Substitutions in a minibinder against a bacterial glycosyl transferase domain

Target, a glycosyl transferase family 28 C-terminal domain-containing protein: MPHPAEAKTVFYAVLNMGLGHAARSLPLLREFAARGWRVLVGSNGRAQQFLRRELPQATFITTPDYRIRYTRSRWLWPRLLVQFPSLLRGIARERRLCKWVVQQYAPDVILSDHCYGMYDPQVPSFFLSHQIYFHLPGLLSGLEPWVAQFNFYFHRRYWGVIIPDLPDTDGGLLSGRLSRLPRRKERYRYVGLLSSISRMDMAEDVDLFISVSGPEPQRTVLEQRVLDQVEALPGKKAVALGRSESTAVVKQSDDLVVYAHLPRREMAALMNRSRMIVSRPGYSTLMELAELGKPALFIPTPGQTEQQYLARRAQEKGWFHFVNQSALNLRRDLEEAKKYPGLPRLPGTPQTVEKIFGALEQATAEKRIPWTNATNG

Starting binder, 65 residues: RKKRAEPREFLRELRKEFQRFLRRFRRYFPDDDDDDDDFPEFYKDNRRQFERYIRRLREEFERRR

The site is mostly helical. It includes the target's aliphatic Leu81, Leu88, Leu139 and Leu143, aromatic Trp146, Phe150, Tyr153 and Phe154, and basic Arg95, Lys99 and Arg157. All structures and outcomes here are computed, and none is measured. Each mutant alters the current lead, initially the starting binder, and is compared with it.

Problem 1. The starting binder has no reliable pose, so its contacts are unknown. What follows from F18H in its first helix and Y53W/R56Q in its second?

Solution. Predicted binding is far stronger, and this mutant becomes the current lead. His18 rests on target Trp146, and Gln56 grazes target Gly142. Trp53 covers the target's Leu140, Gly142 and Leu143 and hydrogen-bonds to its Leu139 backbone. An indole plausibly suits this greasy patch, though the substitutions share the credit.

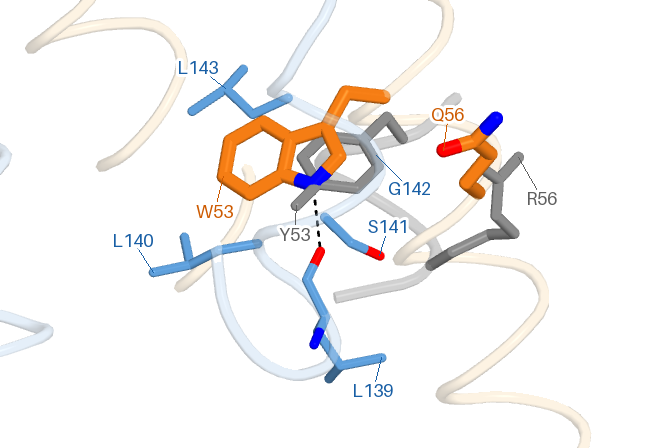
Y53W/R56Q beside target residues Leu139 to Leu143, with old side chains gray, new ones orange and the target blue. Dashes in these pictures mark polar contacts in a single prediction; the text counts only contacts that most of the models share.

Problem 2. Besides Trp53, the second helix has Asp45 brushing target Gln149 and Glu60 against target Leu139. How does D45T/W53M/E60Y fare?

Solution. It ranks far worse. Thr45 meets Gln149 and Tyr60 meets Leu139, but Met53 retains only Leu143, and binder Phe21, Phe50 and Leu57 lose contacts. Removing the indole is a likely contributor.

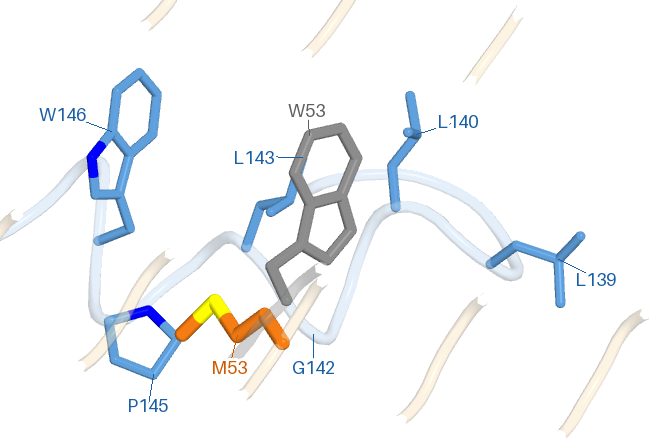
W53M near target Leu139, Leu140, Gly142 and Leu143.

Problem 3. In the first helix, Phe25 nestles among target Leu88, Phe150, Tyr153 and Phe154, and Tyr28 lies on target Leu88, Arg89 and Ala92. Loop residue Asp33 has no steady partner. What does F25T/Y28V/D33T do?

Solution. Predicted affinity decreases sharply, and no reliable pose remains. Small branched side chains probably cannot fill the space of the rings.

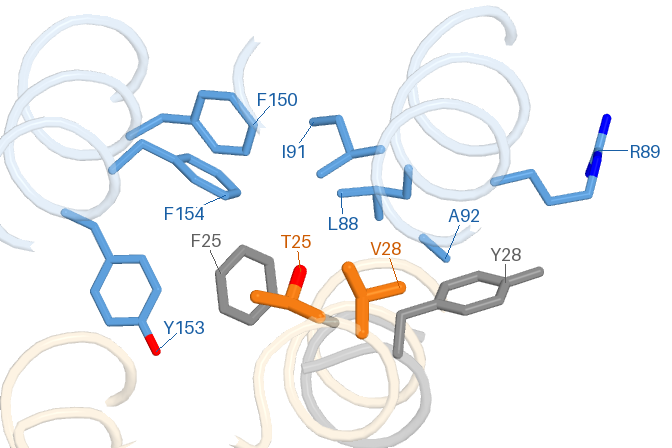
F25T/Y28V with target Leu88, Ala92, Phe150, Tyr153 and Phe154.

Problem 4. First-helix Arg24 leans on target Pro85 and Leu88, near the like charge of target Arg89. What is the effect of R24V?

Solution. The ranking is about the same, so the current lead stays. Val24 keeps the packing and sheds the charge, while binder Phe50 reaches target Leu81. The nearby like charges apparently cost little.

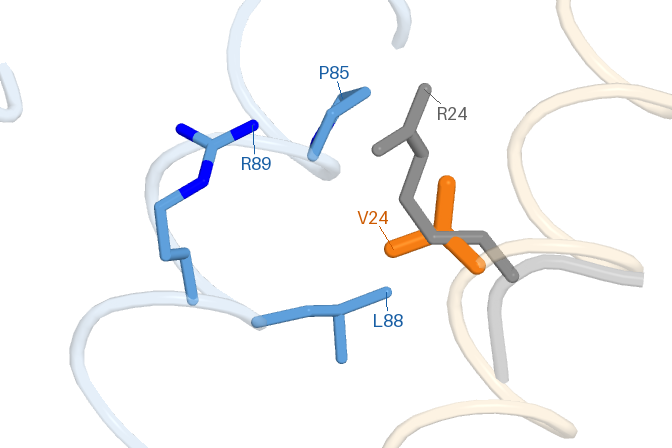
R24V beside target Pro85, Leu88 and Arg89.

Problem 5. Along the second helix, Phe42 contacts target Gln149 and Tyr153, Phe50 contacts target Leu143 and Trp146, and Gln56 grazes target Gly142. How does F42D/F50M/Q56L compare?

Solution. It is a far poorer predicted binder, with no dependable placement. Losing both rings, one to a charged group, probably undermines the packing.

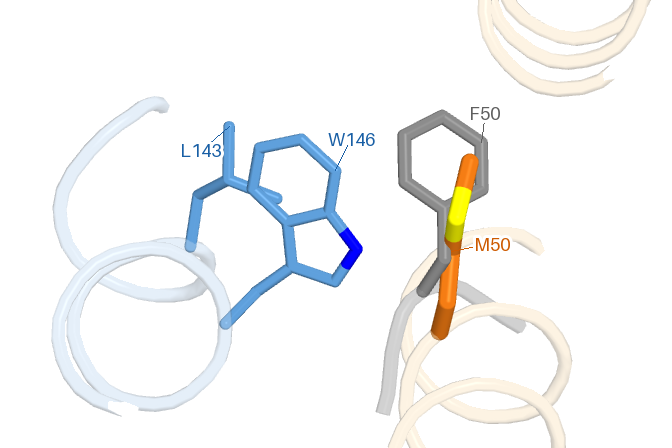
F50M, overlaid on the current lead's pose, with target Leu143 and Trp146.

Problem 6. Phe25 sits in the target's aromatic cluster, Phe42 on its Gln149 and Tyr153, and Asp45 just at its Gln149. What about F25V/F42Y/D45P?

Solution. This mutant scores far below the current lead and has no settled pose. Valine may underfill the cluster, and proline may disrupt the second helix.

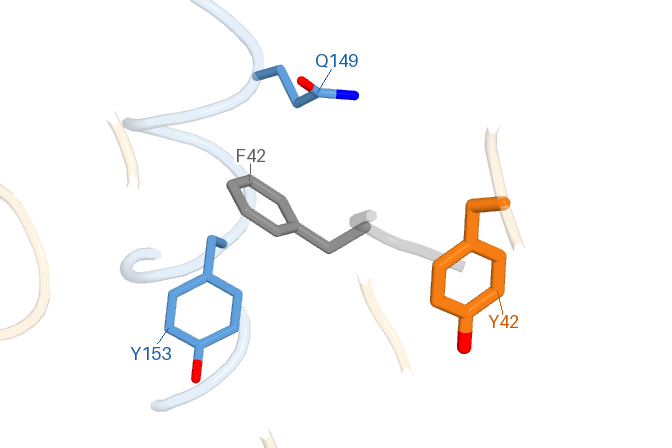
F42Y, overlaid on the current lead's pose, with target Gln149 and Tyr153.

Problem 7. First-helix Leu14 skims target Leu81, Tyr28 lies on target Leu88, Arg89 and Ala92, and Glu60 meets target Leu139. What comes of L14Q/Y28F/E60T?

Solution. Predicted binding is weaker. The new residues keep the same partners, so the contacts do not explain the decline.

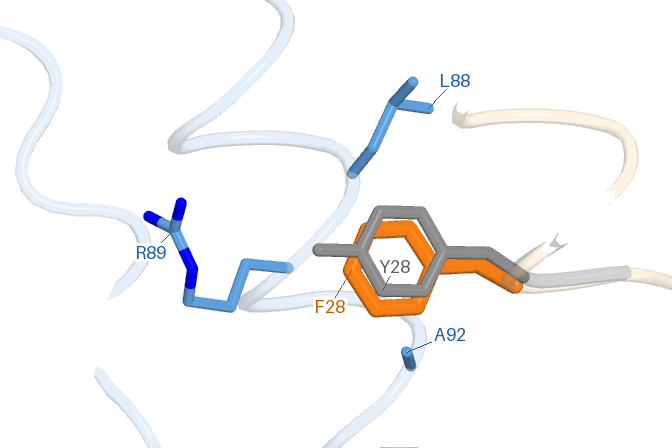
Y28F against target Leu88, Arg89 and Ala92.

Problem 8. Second-helix Asn46 packs against and hydrogen-bonds to target Trp146, and makes a backbone hydrogen bond with target Gln149. What does N46A do?

Solution. Predicted affinity increases, and N46A joins the current lead. Ala46 touches both residues only lightly, while binder Asp45 settles against Gln149. Alanine favors helices and needs little desolvation, which may outweigh the lost hydrogen bonds.

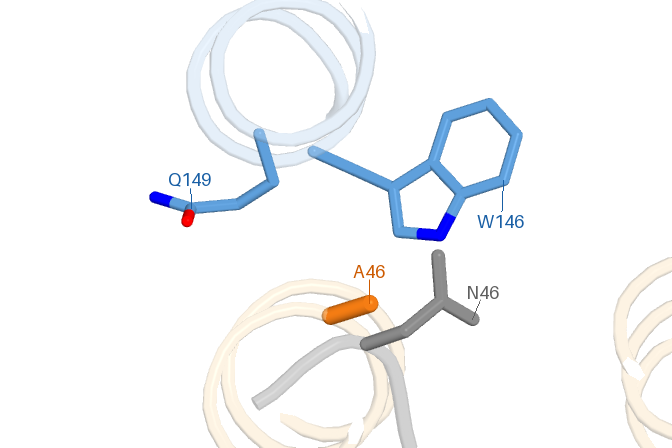
N46A beside target Trp146 and Gln149.

Problem 9. Phe25 occupies the target's aromatic cluster, loop residue Asp32 brushes target Arg157, and Gln56 grazes target Gly142. How does F25D/D32E/Q56E rank?

Solution. It ranks far worse, without a reliable pose. Burying a carboxylate among nonpolar side chains is the likeliest problem.

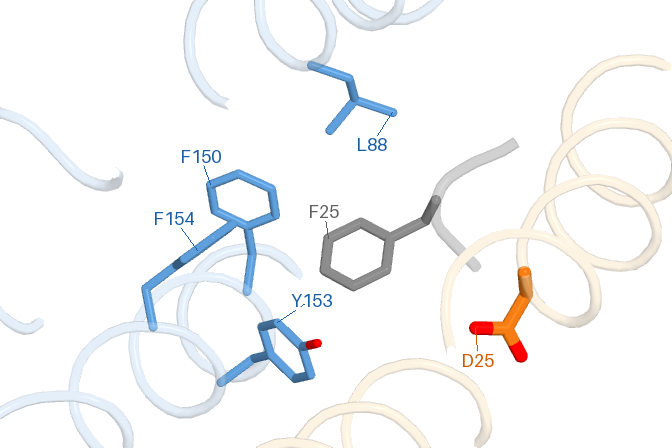
F25D, overlaid on the current lead's pose, with target Leu88, Phe150, Tyr153 and Phe154.

Problem 10. Arg24 rests on target Pro85 and Leu88, and loop residue Phe29 on target Ile91, Ala92 and Phe154. Trp53 spans the target's Leu139 to Leu143 patch and reaches its Trp77. What follows from R24H/F29Y/W53N?

Solution. Predicted binding is much weaker, and the placement becomes uncertain. Asparagine offers little of the indole's surface, and a hydroxyl at 29 may not suit its nonpolar neighbors.

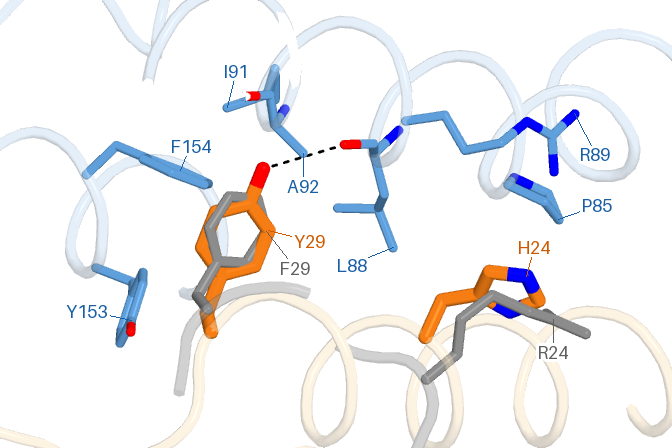
R24H/F29Y near target Pro85, Leu88, Ile91, Ala92 and Phe154.

Problem 11. Asp32 brushes target Arg157, Ala46 skims target Trp146 and Gln149, and second-helix Leu57 lies on target Leu139. How does D32N/A46V/L57E fare?

Solution. It scores far below the current lead, with no trustworthy pose. Glutamate is probably a poor partner for leucine, and valine may crowd position 46.

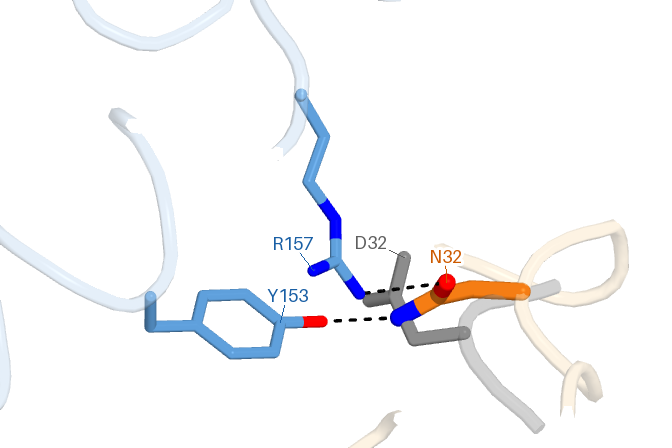
D32N near target Tyr153 and Arg157.

Problem 12. Asp32 is just within reach of target Arg157, Phe42 contacts target Gln149 and Tyr153, and Glu60 meets target Leu139. What does D32E/F42Y/E60R do?

Solution. Predicted affinity decreases greatly, and no dependable pose emerges. The earlier contacts do not single out a cause.

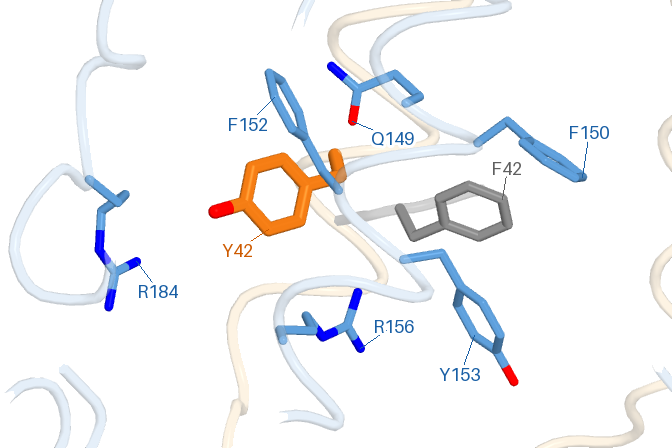
F42Y near target Gln149, Phe150 and Tyr153.

Problem 13. Terminal Arg1 has no steady partner. First-helix Phe21 sits among target Phe84, Leu88, Trp146 and Phe150, and Phe42 on target Gln149 and Tyr153. What about R1S/F21Y/F42Y?

Solution. The mutant is a poorer predicted binder. Ser1 stays free, Tyr21 loses Phe150, and Tyr42 gains it. Binder Asp38 forms a salt bridge with target Arg157, but binder Phe50 leaves Trp146. The added hydroxyls may disturb the packing.

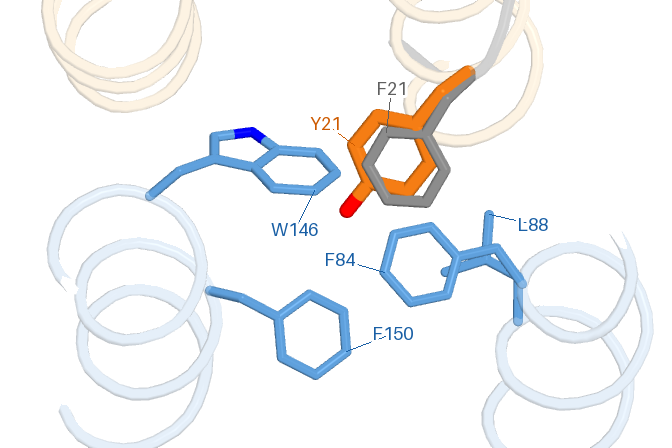
F21Y among target Phe84, Leu88, Trp146 and Phe150.

Problem 14. With Phe21 in that same pocket, what does F21Y do alone?

Solution. Predicted affinity is essentially unchanged, and the current lead stays. Tyr21 keeps target Phe84, Leu88 and Trp146, though not Phe150. The previous decline therefore probably involves F42Y, R1S or the combination.

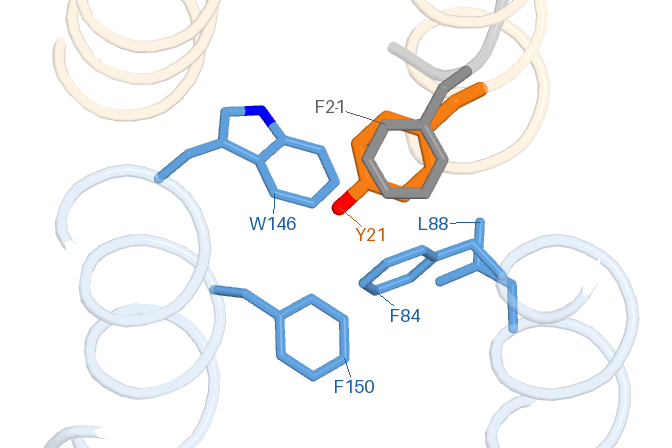
F21Y with target Phe84, Leu88, Trp146 and Phe150.

Problem 15. Phe21 fills its pocket, second-helix Phe39 rests on target Tyr153, and Leu57 on target Leu139. How does F21D/F39A/L57T compare?

Solution. It ranks far worse. Asp21 retains only target Phe84, Ala39 just reaches target Arg156, and Thr57 hardly meets Leu139. Binder Phe42, Ala46 and Phe61 gain contacts while Phe50 loses Trp146. The loss of so much nonpolar surface probably dominates.

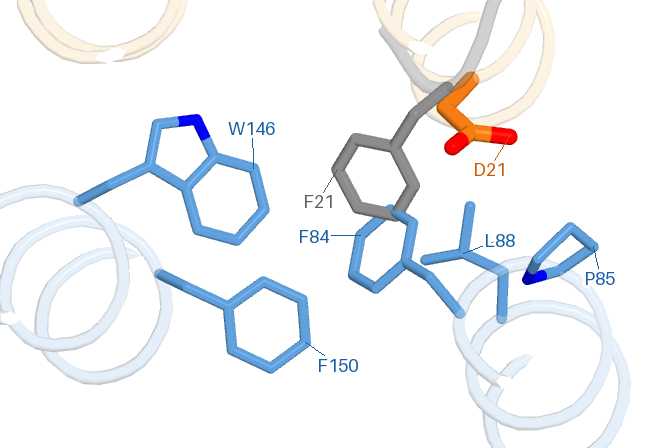
F21D near target Phe84, Leu88, Trp146 and Phe150.

Problem 16. Arg24 leans on target Pro85 and Leu88, and Phe29 on target Ile91, Ala92 and Phe154. Second-helix Ile54 has no steady partner. What comes of R24V/F29I/I54L?

Solution. Predicted binding is stronger, and this mutant becomes the current lead. Val24 keeps Leu88, Leu54 stays off the target, and Ile29 adds Leu88 and Tyr153 to the old partners as binder Tyr28 loses its contacts. Salt bridges link binder Asp31 to target Arg95 and Lys99, and binder Asp38 to target Arg157. Since R24V alone made little difference earlier, F29I may help by reseating the loop, but it is never tested separately.

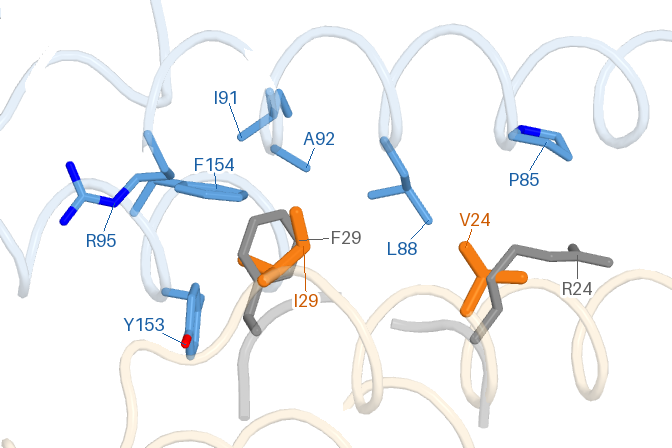
R24V/F29I near target Pro85, Leu88, Ile91, Ala92, Tyr153 and Phe154.

The best design overall carries F18H/R24V/F29I/N46A/Y53W/I54L/R56Q. It ranks far better than the start and has a confidently predicted interface.

Final sequence: RKKRAEPREFLRELRKEHQRFLRVFRRYIPDDDDDDDDFPEFYKDARRQFERWLRQLREEFERRR

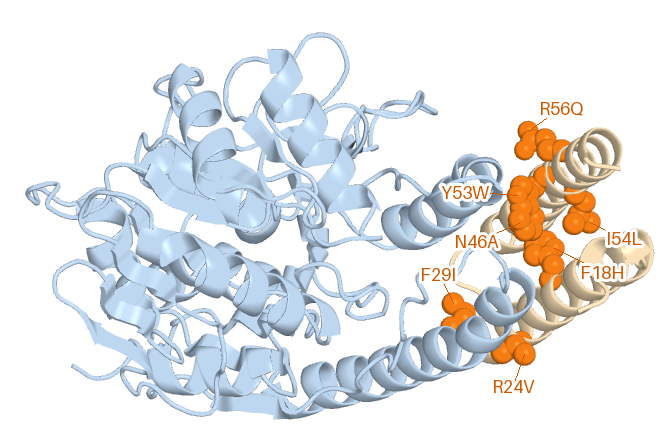
The final complex, with the target pale blue, the binder pale orange and side chains that differ from the start as orange spheres.

The predictions favor a broad nonpolar face with acidic edges, although most evidence comes from combined substitutions. On the binder's first helix, they favor a ring at 21 (phenylalanine or tyrosine) and Phe25 for the target's aromatic cluster, with His18 hydrogen-bonding to target Trp146. In the loop, Ile29 suits target Leu88, Ile91 and Ala92.

On the second helix, they favor Phe42 against target Tyr153, a small Ala46 and Phe50 beside target Trp146, and Trp53 and Leu57 on the target's Leu139 to Leu143 patch. Binder Asp31 and Asp38 complement the target's basic rim.

The changes to avoid, on these predictions, are shrinking the rings at 21, 25, 42, 50 or 53 and placing acids at 21, 25, 42 or 57. Tyrosine at 42 is also suspect, since every mutant carrying it ranks worse.